Target, a YqiA/YcfP family alpha/beta fold hydrolase from Croceibacter atlanticus: MNILYLHGLDSSLSEEKLEVLKPHGNIFYPQLDYRENSNCLDYVLKQYKDLKFHAIIGSSMGGFLGYHISNALNAPALLFNPALAYRTVHQDMRLIINDKPNYKSLILGAKDTVVTPVSTLDFVSHHINSKTNFSIKIRQELEHRIPVNIFEEEVKIFFNQVITTNK

Starting binder, a nanobody (VHH): QVQLQESGGGLVQPGGSLRLSCAASGFTFSDLNFRWYRQAPGEEREFVAFITPDGDDTNYADSVKGRFTISRDNGKNTLYLQMNSLKPEDTAVYFCVADTRRGPRSWGQGTQVTVSS

Computed backbone of the complex, before any changes:
Amino acid sequence: MNILYLHGLDSSLSEEKLEVLKPHGNIFYPQLDYRENSNCLDYVLKQYKDLKFHAIIGSSMGGFLGYHISNALNAPALLFNPALAYRTVHQDMRLIINDKPNYKSLILGAKDTVVTPVSTLDFVSHHINSKTNFSIKIRQELEHRIPVNIFEEEVKIFFNQVITTNK
Amino acid sequence: QVQLQESGGGLVQPGGSLRLSCAASGFTFSDLNFRWYRQAPGEEREFVAFITPDGDDTNYADSVKGRFTISRDNGKNTLYLQMNSLKPEDTAVYFCVADTRRGPRSWGQGTQVTVSS
Repeated sequence: MNILYLHGLDSSLSEEKLEVLKPHGNIFYPQLDYRENSNCLDYVLKQYKDLKFHAIIGSSMGGFLGYHISNALNAPALLFNPALAYRTVHQDMRLIINDKPNYKSLILGAKDTVVTPVSTLDFVSHHINSKTNFSIKIRQELEHRIPVNIFEEEVKIFFNQVITTNK
Repeated sequence: QVQLQESGGGLVQPGGSLRLSCAASGFTFSDLNFRWYRQAPGEEREFVAFITPDGDDTNYADSVKGRFTISRDNGKNTLYLQMNSLKPEDTAVYFCVADTRRGPRSWGQGTQVTVSS
């Protein structure tokens, strides 16, 4: 199973979180220069054009990118505090029409003041298409940054769901 | 693993030109994105330029746009940075950087560029 991880703005995948992901497959976690490259979507799609991804995981800005990559590749996504409504750093987007069913699990921090759950829920309410199956969880203890224990818990739940539905 | 070695640095007068090269050894040079970074004394590493595997997409820091050109020769496994209209502010150690497919970047050891009258 090939897994794409997309970090947030000015961030990277920690070693602890990488170890959480490794049991689930082959992990690809490119370093993305969102401030210097306004076209990170095309960069990721070109860099991995010869691969099939079975899961997309992203946080914050990487959650925004992962949302759109999930649609482009028709791959299930696990997105933590995804910056879907607003971003402080511009990213060019092309229109991506999802013509196949896909699954997105959104994990929202009730205490997130950077990417508020209200803004994310508002986005989802206006951007639901007929092909996306959403699962949305609001965690009362969760802030913007995702502790490793919560990351591990949600990763295990997500991959159990992916394996059950994809066979 | 990709190994990277920069060359072509040196002392140049303001308004002058240099061409940096980065020789890569290892498999799959043609599959990698490359970058140039620079680091002036006492400063953080700074992005300079970016190029895709096929060379079709490039991007530059605002401070070097119009003066610097990144290029690659996939047949020679070599990355280049053409630096024109050099300024004292361009004085730095220049690093070539490869984006590995898995995620960690591979960095060269750097080459010194000094712009001084």

The site comprised a target strand around F28, the following loop from Y29 to E36, and a helix bearing Y43 and Y48, with D50 just beyond it. The binder's CDR3 reached all three elements, while CDR1, CDR2 and framework residue F47 added contacts with target D33, E36 and Y43. Residues were numbered sequentially along each chain, without an antibody numbering scheme. All structures and outcomes were computed predictions, and binding was never measured.

## Mutant 1

D57->Y and R102->W were introduced into the starting binder, the first parent sequence. D57 in CDR2 had no stable contact, whereas R102 in CDR3 lay against target F28 and shared a backbone hydrogen bond with Y29. The mutant ranked far worse. It could not be placed reliably, although a rigid indole may have fitted poorly beside the target strand.

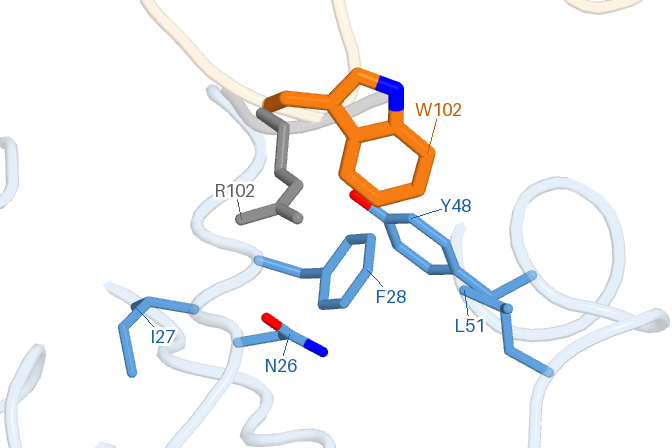
R102->W overlaid on the parent pose near target N26, I27 and F28, with the old side chain gray, the new one orange and target residues blue. Throughout, dashed lines are the polar contacts of just the one model drawn; the text follows the consensus of the predictions, so the two can differ.

## Mutant 2

R102->P altered the same strand contact, and R105->E replaced a CDR3 arginine that hydrogen-bonded to target Q31 and formed a salt bridge with D33. Predicted affinity was much lower, with no dependable pose. Proline lacks a backbone NH and could have disrupted pairing with target Y29, while glutamate may have been repelled by target D33.

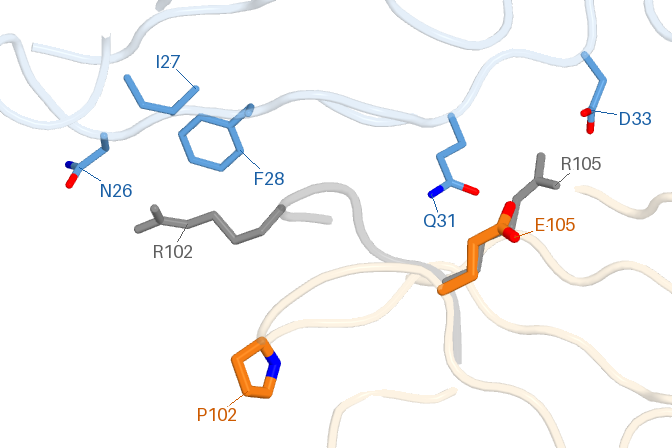
R102->P and R105->E overlaid on the parent pose near target F28, Q31 and D33.

## Mutant 3

N33->D changed a CDR1 residue hydrogen-bonded to target Y43, and R105->Y changed the partner of target Q31 and D33. The modelled interaction became far weaker, and its geometry was uncertain. Adding an acid while removing a base possibly disfavored approach to the acidic target loop.

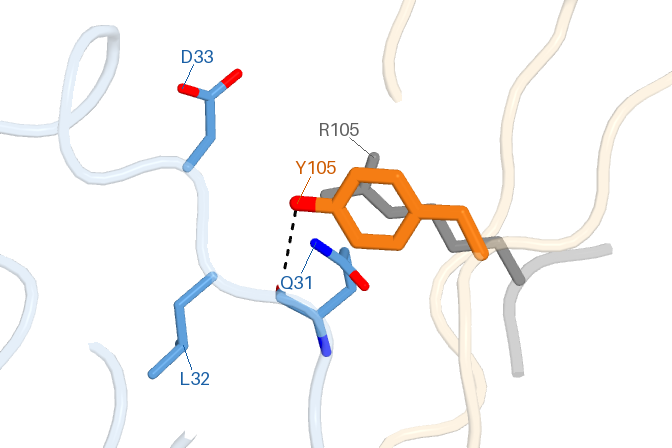
R105->Y beside target Q31, L32 and D33.

## Mutant 4

F34->L in CDR1 and D57->N in CDR2 affected residues without persistent target contacts. This mutant was inferior by the score. No reliable pose emerged, and the contacts did not explain the loss.

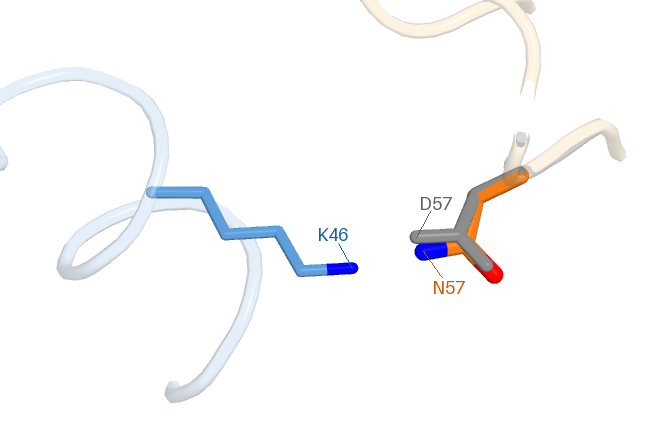
D57->N overlaid on the parent pose near target K46.

## Mutant 5

N33->G removed the side chain that engaged target Y43, and P104->D replaced a CDR3 proline resting on target Y29. The modelled interface improved, and this mutant became the parent sequence.

Binder D104 kept the packing against target Y29 and added a hydrogen bond to it, while G33 made no lasting contact. The pose shifted, breaking the hydrogen bond from binder D99 to target Y43 and the salt bridge from binder R105 to target D33. A carboxylate is a good partner for a tyrosine hydroxyl, which may explain the gain, but neither substitution was tested alone.

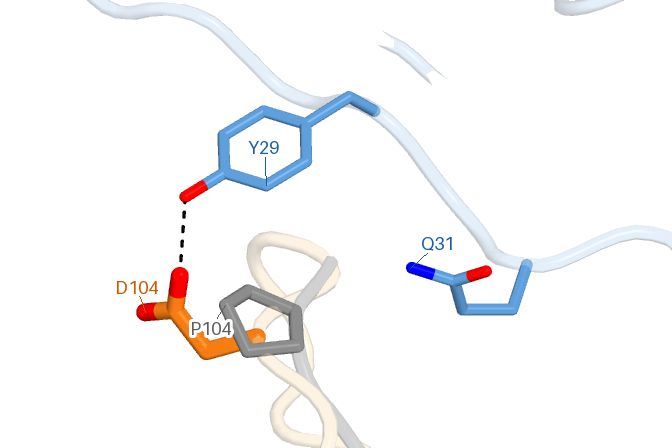
P104->D beside target Y29 and Q31.

## Mutant 6

F50->I and D56->N both lay in CDR2, where F50 packed against target N37 and Y43, and D56 grazed target K46. The mutant ranked far worse than the parent sequence. It adopted a different pose, with I50 against target D50 and L51 and no stable contact from N56. Loss of the aromatic ring may have destabilized the earlier arrangement.

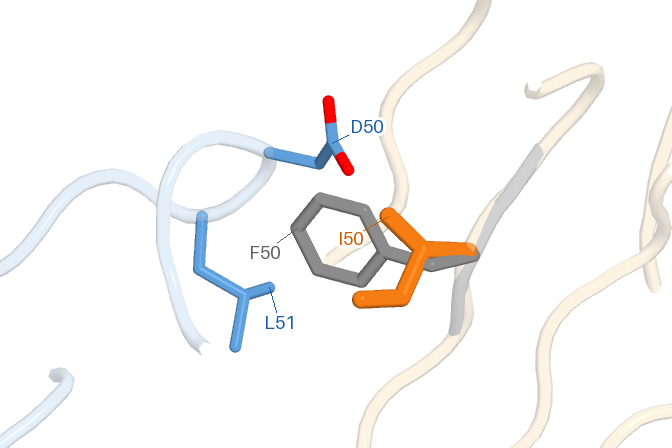
F50->I with target D50 and L51, the parent overlaid on the mutant's pose.

## Mutant 7

R35->M was paired with R102->L. R35 in CDR1 formed a salt bridge with target D33 and a hydrogen bond to the Q31 backbone. R102 now bonded to target N26 and the I27 backbone, in addition to its F28 and Y29 contacts. The modelled interface deteriorated sharply, leaving no credible pose. A likely cause was that neither hydrophobic side chain could reproduce the polar contacts of arginine.

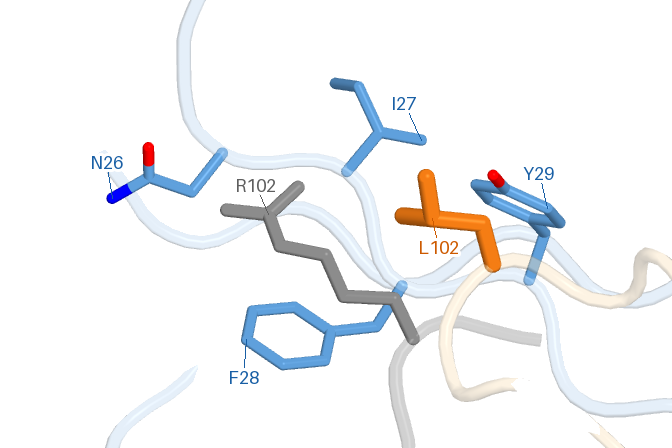
R102->L overlaid on the parent pose along target N26 to Y29.

## Mutant 8

R101->N and D104->V were made in CDR3. R101 formed a salt bridge with target D50, touched L51 and bonded through its backbone to Y48, while D104 bonded to target Y29. Predicted affinity was far lower. The new contacts were unresolved, but asparagine presumably gave up the salt bridge and valine the side-chain hydrogen bond.

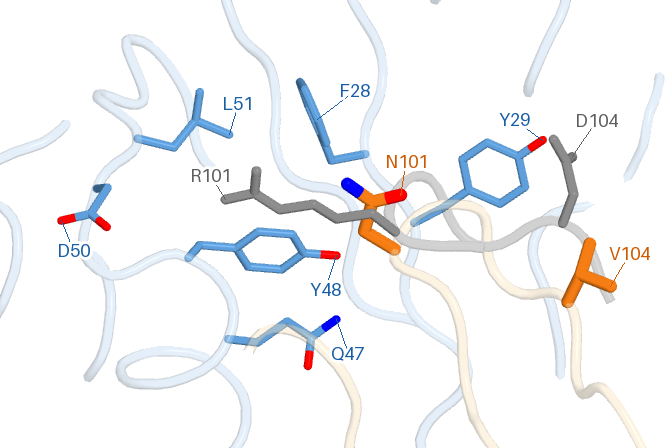
R101->N and D104->V with target Y29, Y48, D50 and L51.

## Mutant 9

R102->Y changed the residue running along target N26 to Y29, and G103->H changed its neighbor, whose backbone bonded to target Q31. The result was markedly inferior by the score and lacked a trustworthy pose. Two adjacent rings may have crowded a segment that approached the target through its backbone.

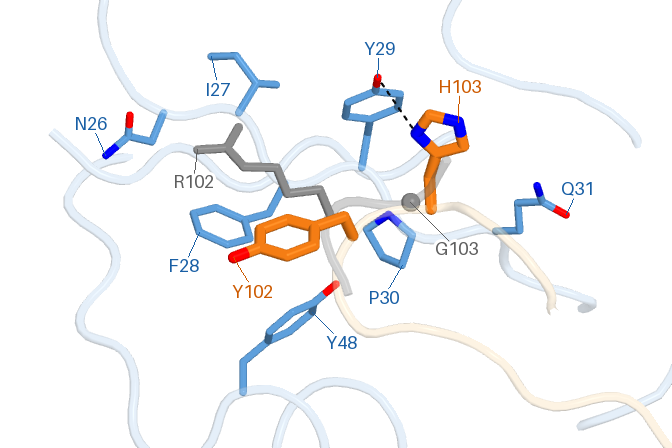
R102->Y and G103->H with target N26 to Q31 and Y48.

## Mutant 10

F50->L replaced the ring that met target N37 and Y43, and R102->K replaced the arginine along target N26 to Y29. The modelled interaction became stronger, and both substitutions entered the parent sequence.

Binder L50 only brushed target D33. K102 retained the packing on target F28 and the backbone bond with Y29, but lost the bonds to N26 and I27. These sparser contacts did not explain the gain, although they suggested that a flexible, positive side chain could serve at position 102 without the extra hydrogen bonds.

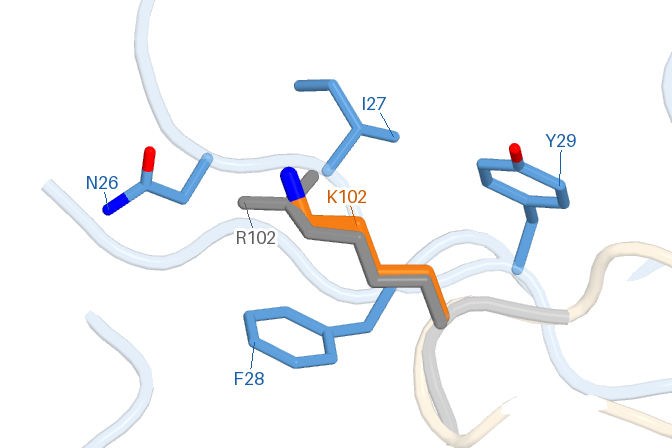
R102->K beside target N26, I27, F28 and Y29.

## Mutant 11

R101->N was combined with R105->H. R101 engaged target Y48, D50 and L51, and R105 leaned on target Q31. This mutant ranked much worse, and its placement was uncertain. Both mutants carrying N101 thus fared poorly, consistent with a need for length and positive charge near target D50, though each had a second substitution.

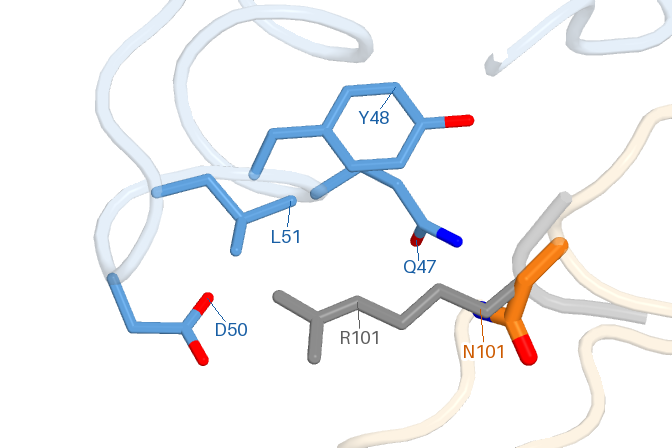
R101->N overlaid on the parent pose near target Q47, Y48, D50 and L51.

## Mutant 12

D99->Y and R105->E altered two CDR3 residues that packed against target Q31. The modelled interaction weakened greatly. No pose could be assigned with confidence, but tyrosine may have crowded target Q31, and glutamate may again have brought negative charge too near target D33.

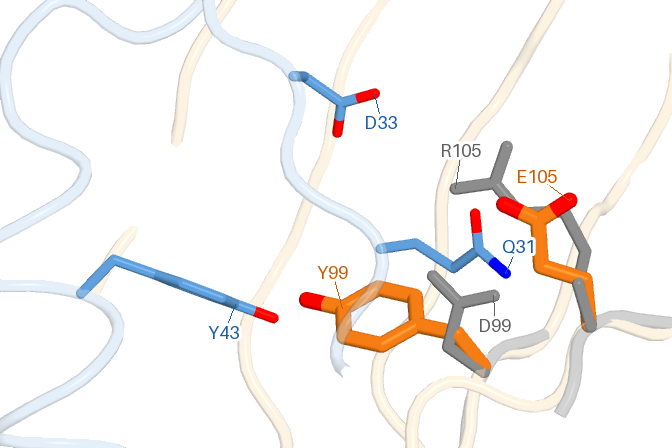
D99->Y and R105->E overlaid on the parent pose near target Q31, D33 and Y43.

## Mutant 13

N59->A replaced a CDR2 residue hydrogen-bonded to the backbone of target E36, and K102->W replaced the lysine at target F28 and Y29. Predicted affinity was much lower, and the contacts could not be defined. As in mutant 1, tryptophan possibly fitted poorly against the strand, although loss of the N59 bond could also have contributed.

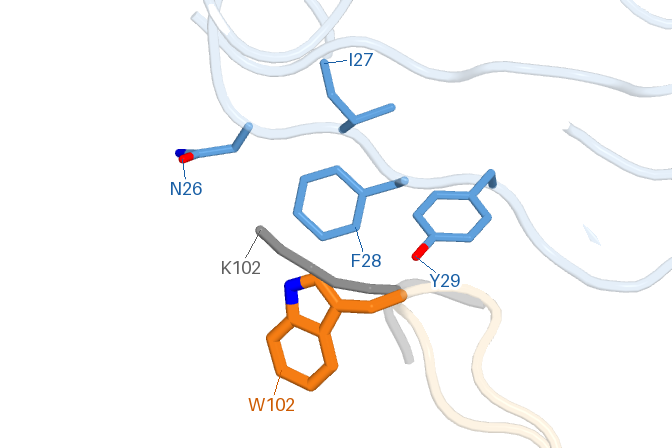
K102->W beside target N26 to Y29.

## Mutant 14

G33->F added a side chain at a position without stable contacts, and L50->F restored the original residue where leucine only skimmed target D33. The mutant was superior by the score and became the parent sequence.

Binder F33 packed against target Y43 and Q47, and F50 also met Y43. Binder Y37 lost its hydrogen bond to target D33, and binder T52 its contact with Y43. Two rings gathered around the target tyrosine plausibly outweighed these losses, but their separate contributions were unknown.

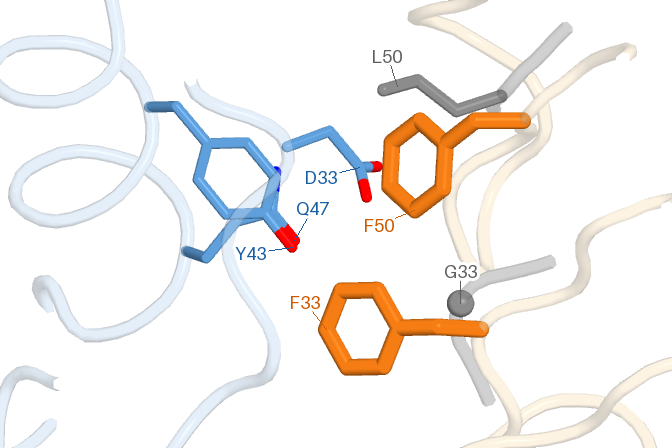
G33->F and L50->F with target D33, Y43 and Q47.

## Mutant 15

F50->M exchanged one of the rings on target Y43, and D99->R reversed the charge of a residue lying against target Q31. The modelled interface deteriorated severely.

M50 still touched target Y43, and R99 both packed against and hydrogen-bonded to target Q31. Binder R35 and T52 gained packing on target Q31 and Y43, respectively. However, binder G103 lost its backbone bond to target Q31, R101 its packing on target Y48, and F47 its packing on target D33. The larger arginine may have displaced CDR3, or methionine may have been a poorer partner for the tyrosine.

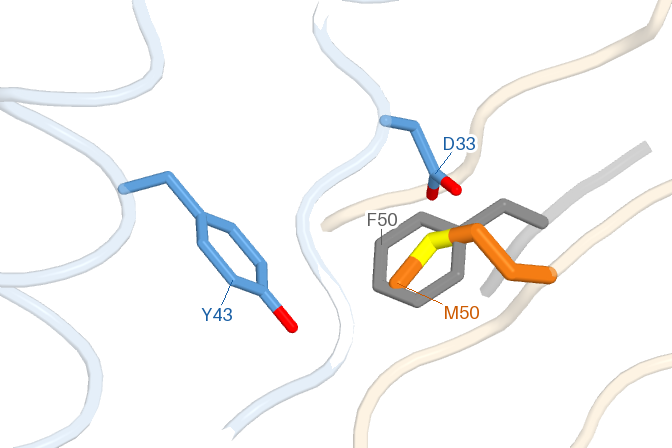
F50->M beside target D33 and Y43.

## Mutant 16

R35->W replaced the partner of target D33 and the Q31 backbone, while K102->R returned arginine to the position contacting target F28 and Y29. The mutant ranked far worse, with no reliable pose. Because earlier parent sequences had accommodated R102, the bulky, uncharged residue at binder position 35 was the likelier cause.

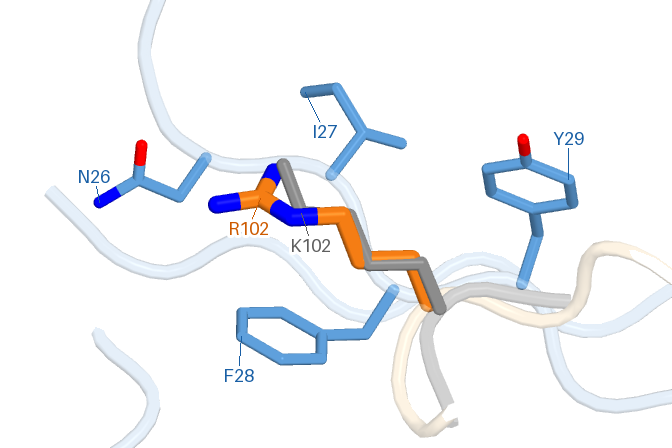
K102->R overlaid on the parent pose along target N26 to Y29.

## Mutant 17

D99->E lengthened the acid beside target Q31, and K102->I placed a branched side chain at the contact with target F28 and Y29. The modelled interaction was far weaker. The binder's placement was unclear, but branching close to the backbone may have hindered pairing with target Y29, and an effect of E99 could not be excluded.

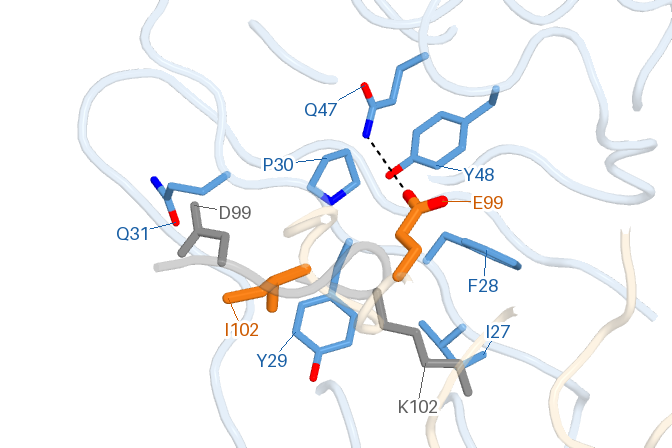
D99->E and K102->I with target I27 to Q31, Q47 and Y48.

## Final design and target preferences

Mutant 14 was the best design and ranked far better than the starting binder. Its net substitutions were N33->F, R102->K and P104->D, and its interface was predicted with confidence.

Final sequence: QVQLQESGGGLVQPGGSLRLSCAASGFTFSDLFFRWYRQAPGEEREFVAFITPDGDDTNYADSVKGRFTISRDNGKNTLYLQMNSLKPEDTAVYFCVADTRKGDRSWGQGTQVTVSS

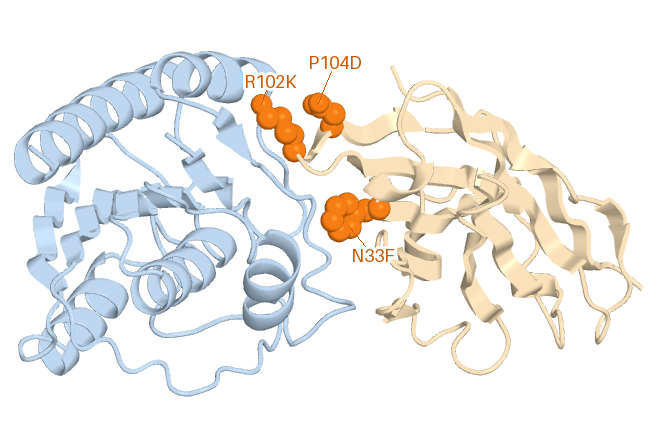
The whole final complex, with the target pale blue, the binder pale orange and the side chains from N33->F, R102->K and P104->D as orange spheres.

The predictions favored a CDR3 lying closely along target F28 to Q31. This involved a flexible, positive residue at binder position 102, a glycine at 103 bonding to target Q31, and an aspartate at 104 bonding to target Y29, with binder D99 and R105 also packed against Q31. They further favored aromatic rings at binder positions 33 and 50 around target Y43, although leucine at 50 was tolerated in one background. Salt bridges linked binder R35, R101 and D57 to target D33, D50 and K46, respectively, and framework F47 rested on target D33 and E36.

Because substitutions were always paired, the features to avoid were inferred. In the binder, the predictions disfavored aromatic, branched or proline residues at 102, larger side chains at 99, and replacement of the arginines at 35, 101 or 105.